Mutating a minibinder against a SnoaL-like protein

The target was a SnoaL-like domain-containing protein from unclassified Candidatus Saccharibacteria.

Target sequence: MSSNGKFDIKNLKRAWESGDVSQLMANYAEGFKQTEMDASTPPSNPRLRTRQQFADVVESGLARGAKMTLSNLVPGQKQAAYGFSCLMPSGVKMVGNTILELKNGKIIKDTTVQVLDK

Starting binder sequence: MSEELRENLEQALEASKELVKSGADDEEILYFADKLSFELEVLLKRDIDSEEIRRALKQTYEQLEKALKNDPKKIREILKSFIKFLERVRRRSQ

Modelled complex:
């Protein structure tokens, strides 16, 4: 993974879609935090993850065959965003949007809203 | 038990209760079960001070894994049992 200190959202898309957790996590800062919201973890009680918790959950899902596809990439220097779809191991699909906060070319915060794609 | 574990168990309890209360359909149940199985696998990689809690999380994880592959209709029963267990854990910590 090439990095010259600038964040490249296309590299993030490739890492997610390849399922390479090491390549993916290289984009995330040590102090990274995620806020994830869905029907069972709404904004009033969202799921919060540290960098390690995020890495572990992502690794578990990808290892079991969860398949991510990123779209609608919005690049930026302080913030970036993307839409995504995910085919879950059970065969159901979810879709969502993520807003990223960036510092020194790394992701420091992920805010994700997602829903089941019925 | 550690503060981190308590927070994870409380969030799992509230999310599971909300799912059941909402009248979730089969697809919503499958989505939740996938996500819960990821979370349980992660928790089981950590040090858990209570052998009772560790065994219950492992049992729930294994039941969800089996149900997701072979018998999705059992997932609701598994979640209800998990909720009852977590409510007992909450009561003991009051």
């Amino acid at each position: 993974m090439s990095s010259n200190g600038k964040f490249d959202i296309k590299n993030l898309k490739r890492a997610w879609e390849s399922g390479d957790v090491s390549q993916l996590m290289a984009n995330y800062a040590e102090g990274f935090k995620q806020t994830e919201m869905d029907a069972s973890t709404p904004p009033s009680n969202p799921r919060l993850r540290t960098r390690q918790q995020f890495a572990d959950v992502v690794e578990s899902g990808l290892a079991r065959g969860a398949k991510m596809t990123l779209s609608n990439l919005v690049p930026g220097q302080k913030q970036a965003a993307y839409g995504f779809s995910c085919l879950m191991p059970s065969g159901v699909k979810m879709v969502g949007n993520t807003i990223l906060e960036l510092k020194n070319g790394k992701i420091i915060k992920d805010t994700t809203v997602q829903v089941l794609d019925k | 038990m550690s503060e981190e574990l308590r927070e994870n168990l409380e969030q799992a309890l509230e999310a599971s209760k909300e799912l059941v209360k909402s009248g979730a359909d089969d697809e919503e149940i499958l989505y939740f079960a996938d996500k819960l199985s990821f979370e349980l696998e992660v928790l089981l990689k950590r040090d858990i001070d209570s052998e009772e809690i560790r065994r219950a999380l492992k049992q729930t994880y294994e039941q969800l894994e089996k149900a997701l592959k072979n018998d999705p209709k059992k997932i609701r029963e598994i979640l209800k049992s998990f909720i009852k267990f977590l409510e007992r854990v909450r009561r003991r910590s009051q």

All structures, and all verdicts on whether a mutation strengthened, weakened or maintained binding, came from computation rather than measurement.

1. S37V raised computed binding and gave the new incumbent, the best design so far. In binder helix 2, Ser37 had hydrogen-bonded to target Arg64, whereas valine packed against it. Nonpolar contact with the long arginine side chain may have suited this site better.

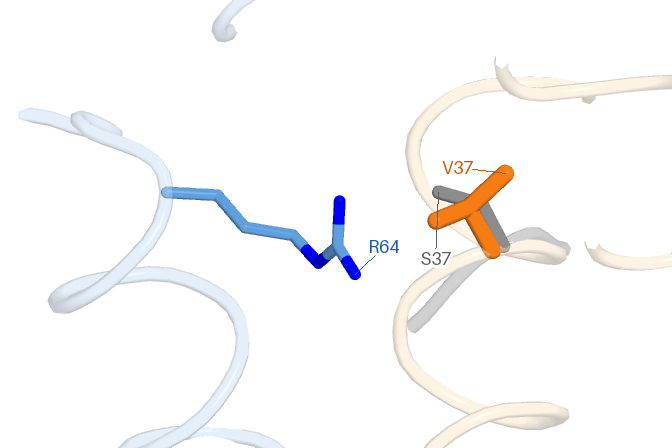
S37V beside target Arg64, with the old side chain in gray, the new in orange and the target residue in blue. In every panel, a dashed line is a polar contact in that particular model; a bond that most other predictions lack is treated as absent in the text.

2. D34E with E39A was strongly disfavored by the calculation and discarded. In helix 2, Glu34 reached target Arg64 but lost aspartate's hydrogen bond to the target's Ser90 backbone. Ala39 gave up salt bridges to target Arg47 and Arg49, and binder Phe38 lost contact with target Met88 and Pro89. Either mutation could have been responsible.

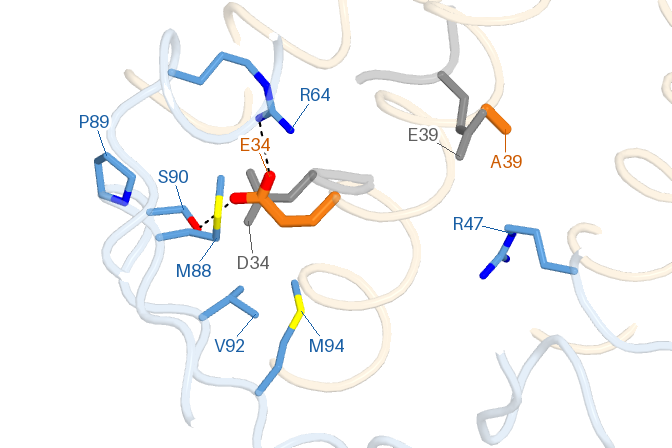
D34E and E39A with target Arg47, Arg64, Met88 and Ser90.

3. V37E lowered computed binding, so valine stayed. Glutamate still lay against target Arg64 and added a salt bridge. Binder Glu41 and Glu65 already paired with that arginine, so another acid may have crowded like charges together.

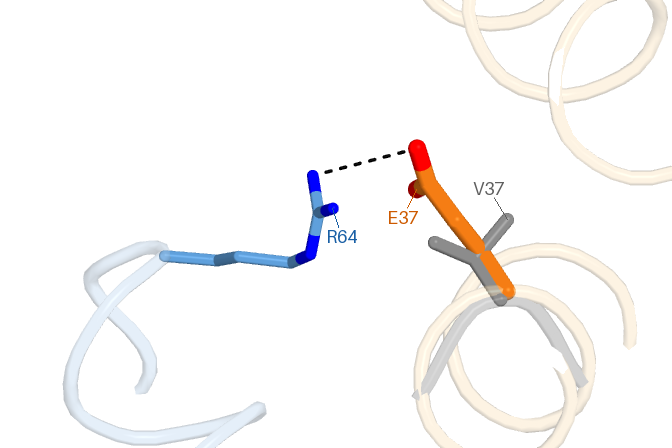
V37E beside target Arg64.

4. Q11W with V42L was expected to reduce affinity greatly, and the incumbent stood. In helix 1, Trp11 traded a hydrogen bond to the target's Leu48 backbone for packing against target Thr41 and Arg47. In helix 2, Leu42 kept target Asp56 but lost Val57. Added bulk may have fitted poorly at either site.

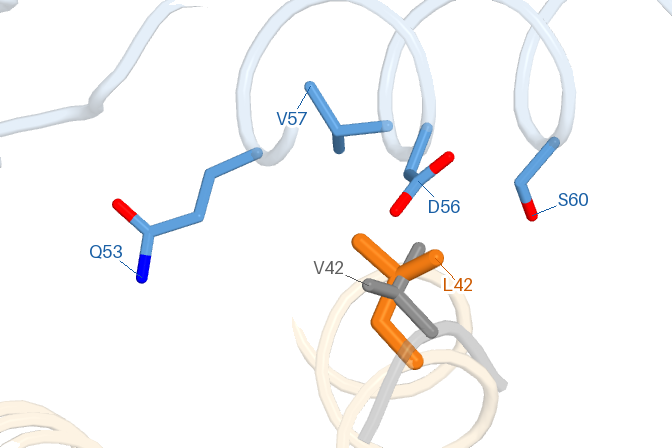
V42L among target Gln53, Asp56, Val57 and Ser60.

5. With E14T and A15T, computed binding went down, and neither was kept. In helix 1, Thr14 remained at the fringe of target Asn45, while Thr15 met target Ser40 more closely than alanine had. These contacts did not explain the decline.

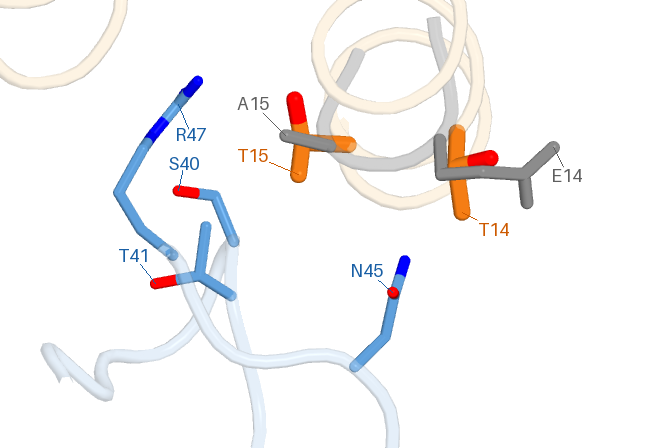
E14T and A15T near target Ser40, Thr41, Asn45 and Arg47.

6. E39W sharply reduced predicted affinity and was dropped. Binder Glu39 had formed salt bridges with target Arg47 and Arg49, whereas tryptophan found no lasting contact. Besides removing a complementary charge, the large ring was probably hard to accommodate there.

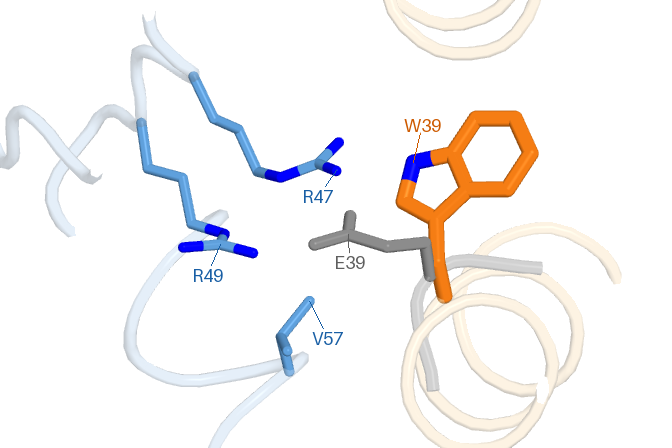
E39W with target Arg47, Arg49 and Val57.

7. D34E with E65K sent computed binding far down, leaving the incumbent in place. Glu34 preserved aspartate's contacts this time. In helix 3, Lys65 lost the salt bridge to target Arg64, and binder Glu41 and Tyr61 also lost their bonds to it. The charge reversal plausibly disrupted this network, although the step did not isolate it.

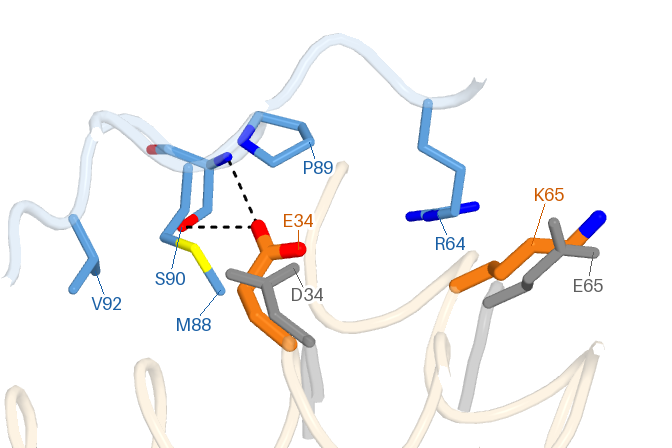
D34E and E65K with target Arg64, Met88, Pro89 and Ser90.

8. E18Y with F38Y was heavily disfavored by the calculation and set aside. In helix 1, Tyr18 lost glutamate's packing against target Ser40. In helix 2, Tyr38 gained target Val57 but left Ser60 and Pro89, while binder Asp34 lost packing against target Pro89 and Ser90. The added hydroxyl at position 38 may have unsettled this patch, though Tyr18 could also have contributed.

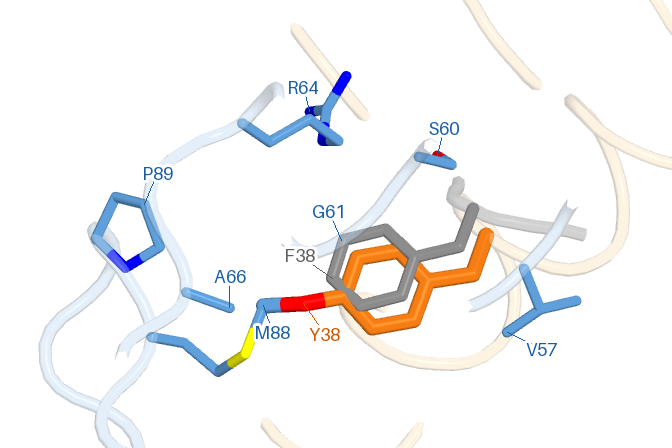
F38Y among target Val57, Ser60, Gly61, Arg64, Met88 and Pro89.

9. E14F with L19I was expected to enhance affinity, and both helix 1 mutations entered the incumbent. Glu14 had only grazed the target, but Phe14 rested against target Pro42 and Asn45. Ile19 made no persistent contact, where leucine had brushed target Ser40. Aromatic rings pack well on proline, a possible explanation, although neither mutation was tested alone.

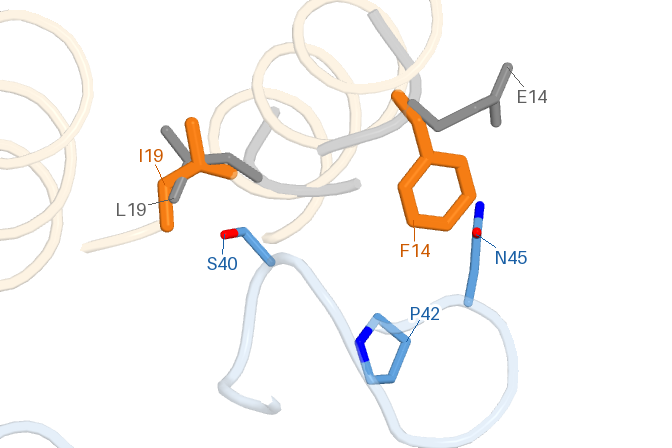
E14F and L19I near target Ser40, Pro42 and Asn45.

10. N8T left computed binding essentially unchanged and was not adopted. Asparagine and threonine at this helix 1 position both merely skimmed target Gln53, suggesting that neither contributed much.

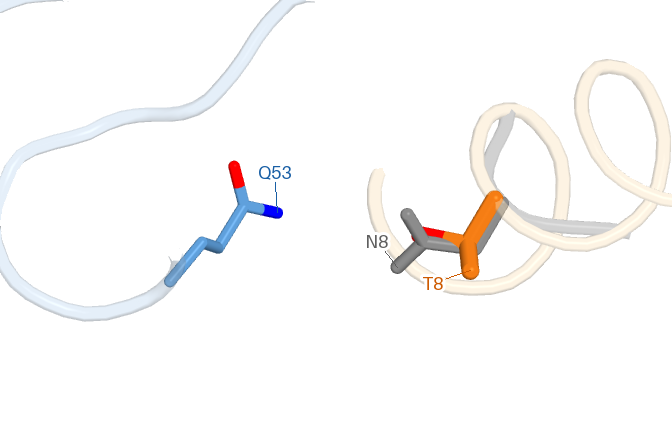
N8T beside target Gln53.

11. E27K was about neutral in the calculation, so Glu27 remained in helix 2. Lysine preserved the packing against target Val92 and added a hydrogen bond to the target's Lys118 backbone. A bond to a potentially mobile chain end may have been worth little.

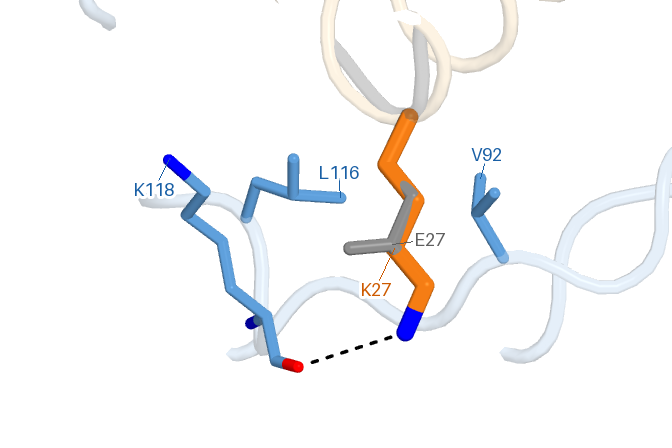
E27K with target Val92, Leu116 and Lys118.

12. A15L with F38A reduced predicted affinity, and the incumbent was retained. Binder Phe38 had spanned target Ser60, Gly61, Arg64, Met88 and Pro89, a surface alanine scarcely reached. Binder Glu41 and Tyr61 lost their bonds to target Arg64, and Leu15 loosened contact with target Ser40. Removing the ring probably left a gap, but the effects were not separated.

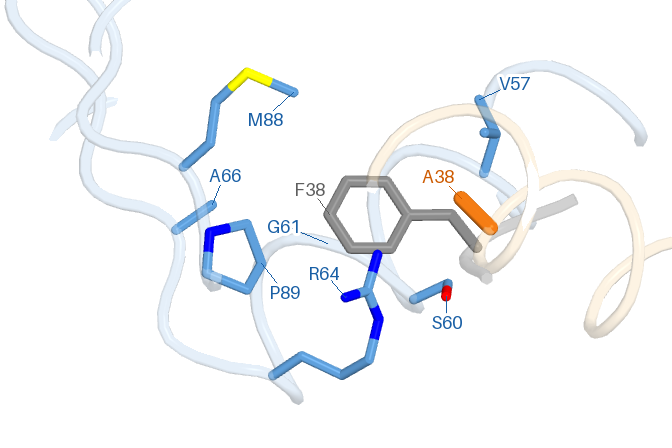
F38A among target Ser60, Gly61, Arg64, Met88 and Pro89.

13. E18R with Y31V was favored by the calculation and carried forward. Binder Arg18 kept contact with target Ser40, added Pro42 and hydrogen-bonded to the Ala39 backbone in the same loop. In helix 2, Val31 surrendered tyrosine's hydrogen bonds to target Asp38 and Gln114, but added Val92 to its contacts with target Met94 and Leu116. The gain could have reflected a better grip on the loop, a better hydrophobic fit, or both.

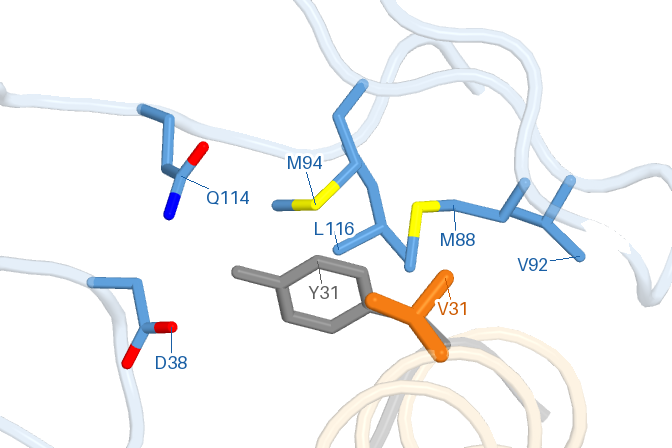
Y31V with target Asp38, Val92, Met94, Gln114 and Leu116.

14. With V42A, computed binding went up, and alanine joined the incumbent. It touched target Asp56 and Val57 as valine had. Meanwhile, binder Glu41 packed against target Ser60, binder Lys45 paired with target Glu59, and binder Gln11 hydrogen-bonded to the target's Leu48 backbone. The smaller side chain may have let helix 2 settle closer.

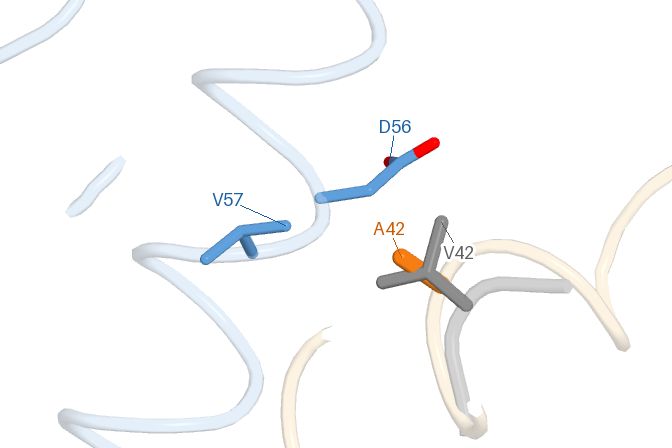
V42A beside target Asp56 and Val57.

15. N8D with E39S made little difference to predicted affinity, and neither was kept. Binder Ser39 lost the salt bridges to target Arg47 and Arg49, while binder Asp8 gained a hydrogen bond to target Gln53. Either the bridges were dispensable or the new bond offset their loss.

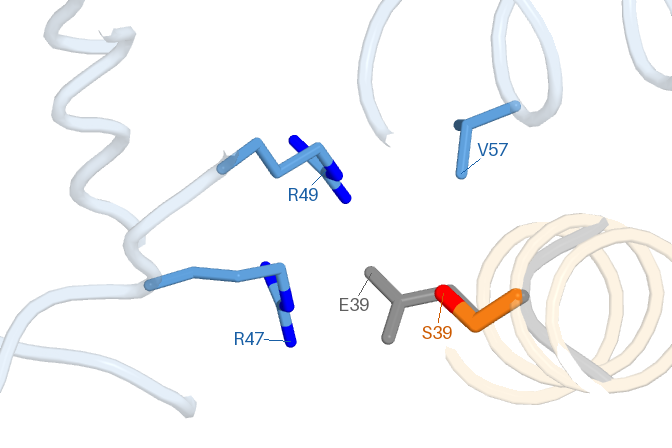
E39S with target Arg47, Arg49 and Val57.

16. E28Q with F38Y lowered computed binding and was rejected. In helix 2, Gln28 still met target Leu116, and Tyr38 retained phenylalanine's partners. Binder Leu30 and Asp34 lost packing against target Val92 and Ser90, respectively, hinting at a small shift that could not be assigned to either mutation.

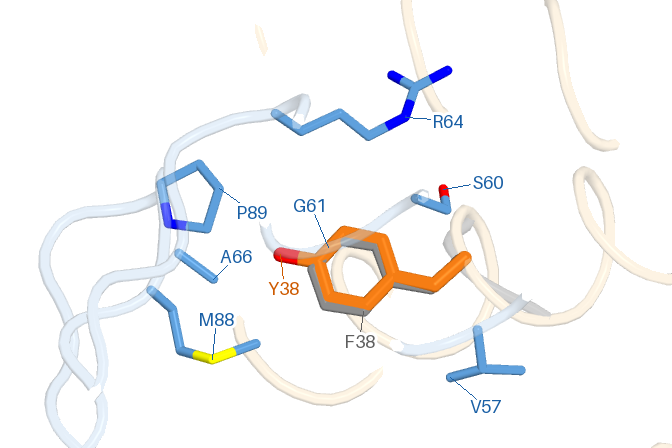
F38Y among target Ser60, Gly61, Arg64, Met88 and Pro89.

17. F38V with R46T was expected to reduce affinity, so the incumbent stayed. Binder Val38 gained target Val57 but no longer reached Arg64, Met88 or Pro89. Thr46, in the loop after helix 2, lost arginine's salt bridge to target Asp56. Either shortened side chain might have accounted for the decline.

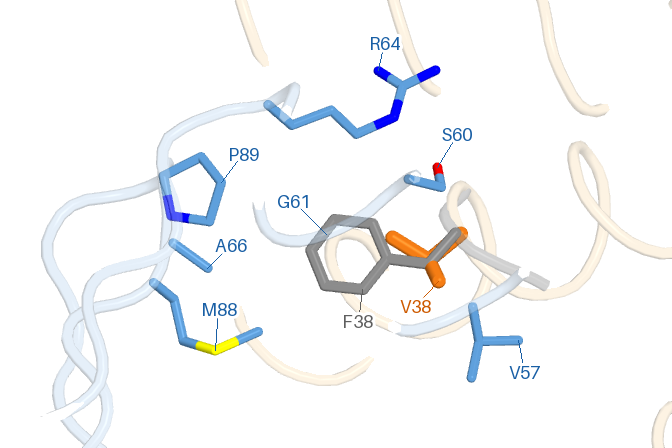
F38V among target Val57, Ser60, Gly61, Arg64, Met88 and Pro89.

The best design overall emerged from step 14 and carried E14F, E18R, L19I, Y31V, S37V and V42A. Its computed binding was far better than that of the starting design, and its interface was predicted with confidence.

Final binder sequence: MSEELRENLEQALFASKRIVKSGADDEEILVFADKLVFELEALLKRDIDSEEIRRALKQTYEQLEKALKNDPKKIREILKSFIKFLERVRRRSQ

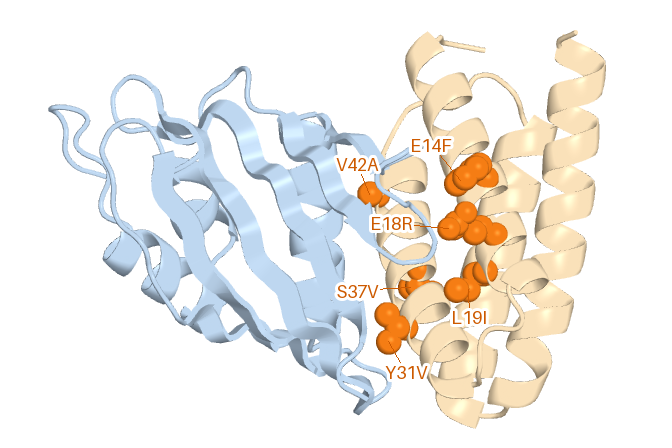
The final complex, with the target in pale blue, the binder in pale orange and the mutated side chains as orange spheres.

The predictions favored an interface carried by binder helix 2. At its center, Phe38 lay between target Gly61, Arg64, Met88 and Pro89, while binder Asp34 hydrogen-bonded to target Ser90. Every variant replacing either residue fared worse, though each carried another mutation. Target Arg64 was best served by nonpolar Val37 alongside binder Glu41, Tyr61 and Glu65, and position 42 did best with a small side chain. Binder Lys35, never varied, complemented target Glu36 and Asp38.

Favored pairs of mutations also placed a compact hydrophobic residue at binder position 31, against target Val92, Met94 and Leu116, and an aromatic ring at 14 and arginine at 18, against the target loop around Pro42. The predictions argued against glutamate at binder position 37 and tryptophan at 39, where glutamate served and serine was tolerated alongside N8D. With less certainty, they also discouraged extra bulk at 11 or 42 and a positive charge at 65.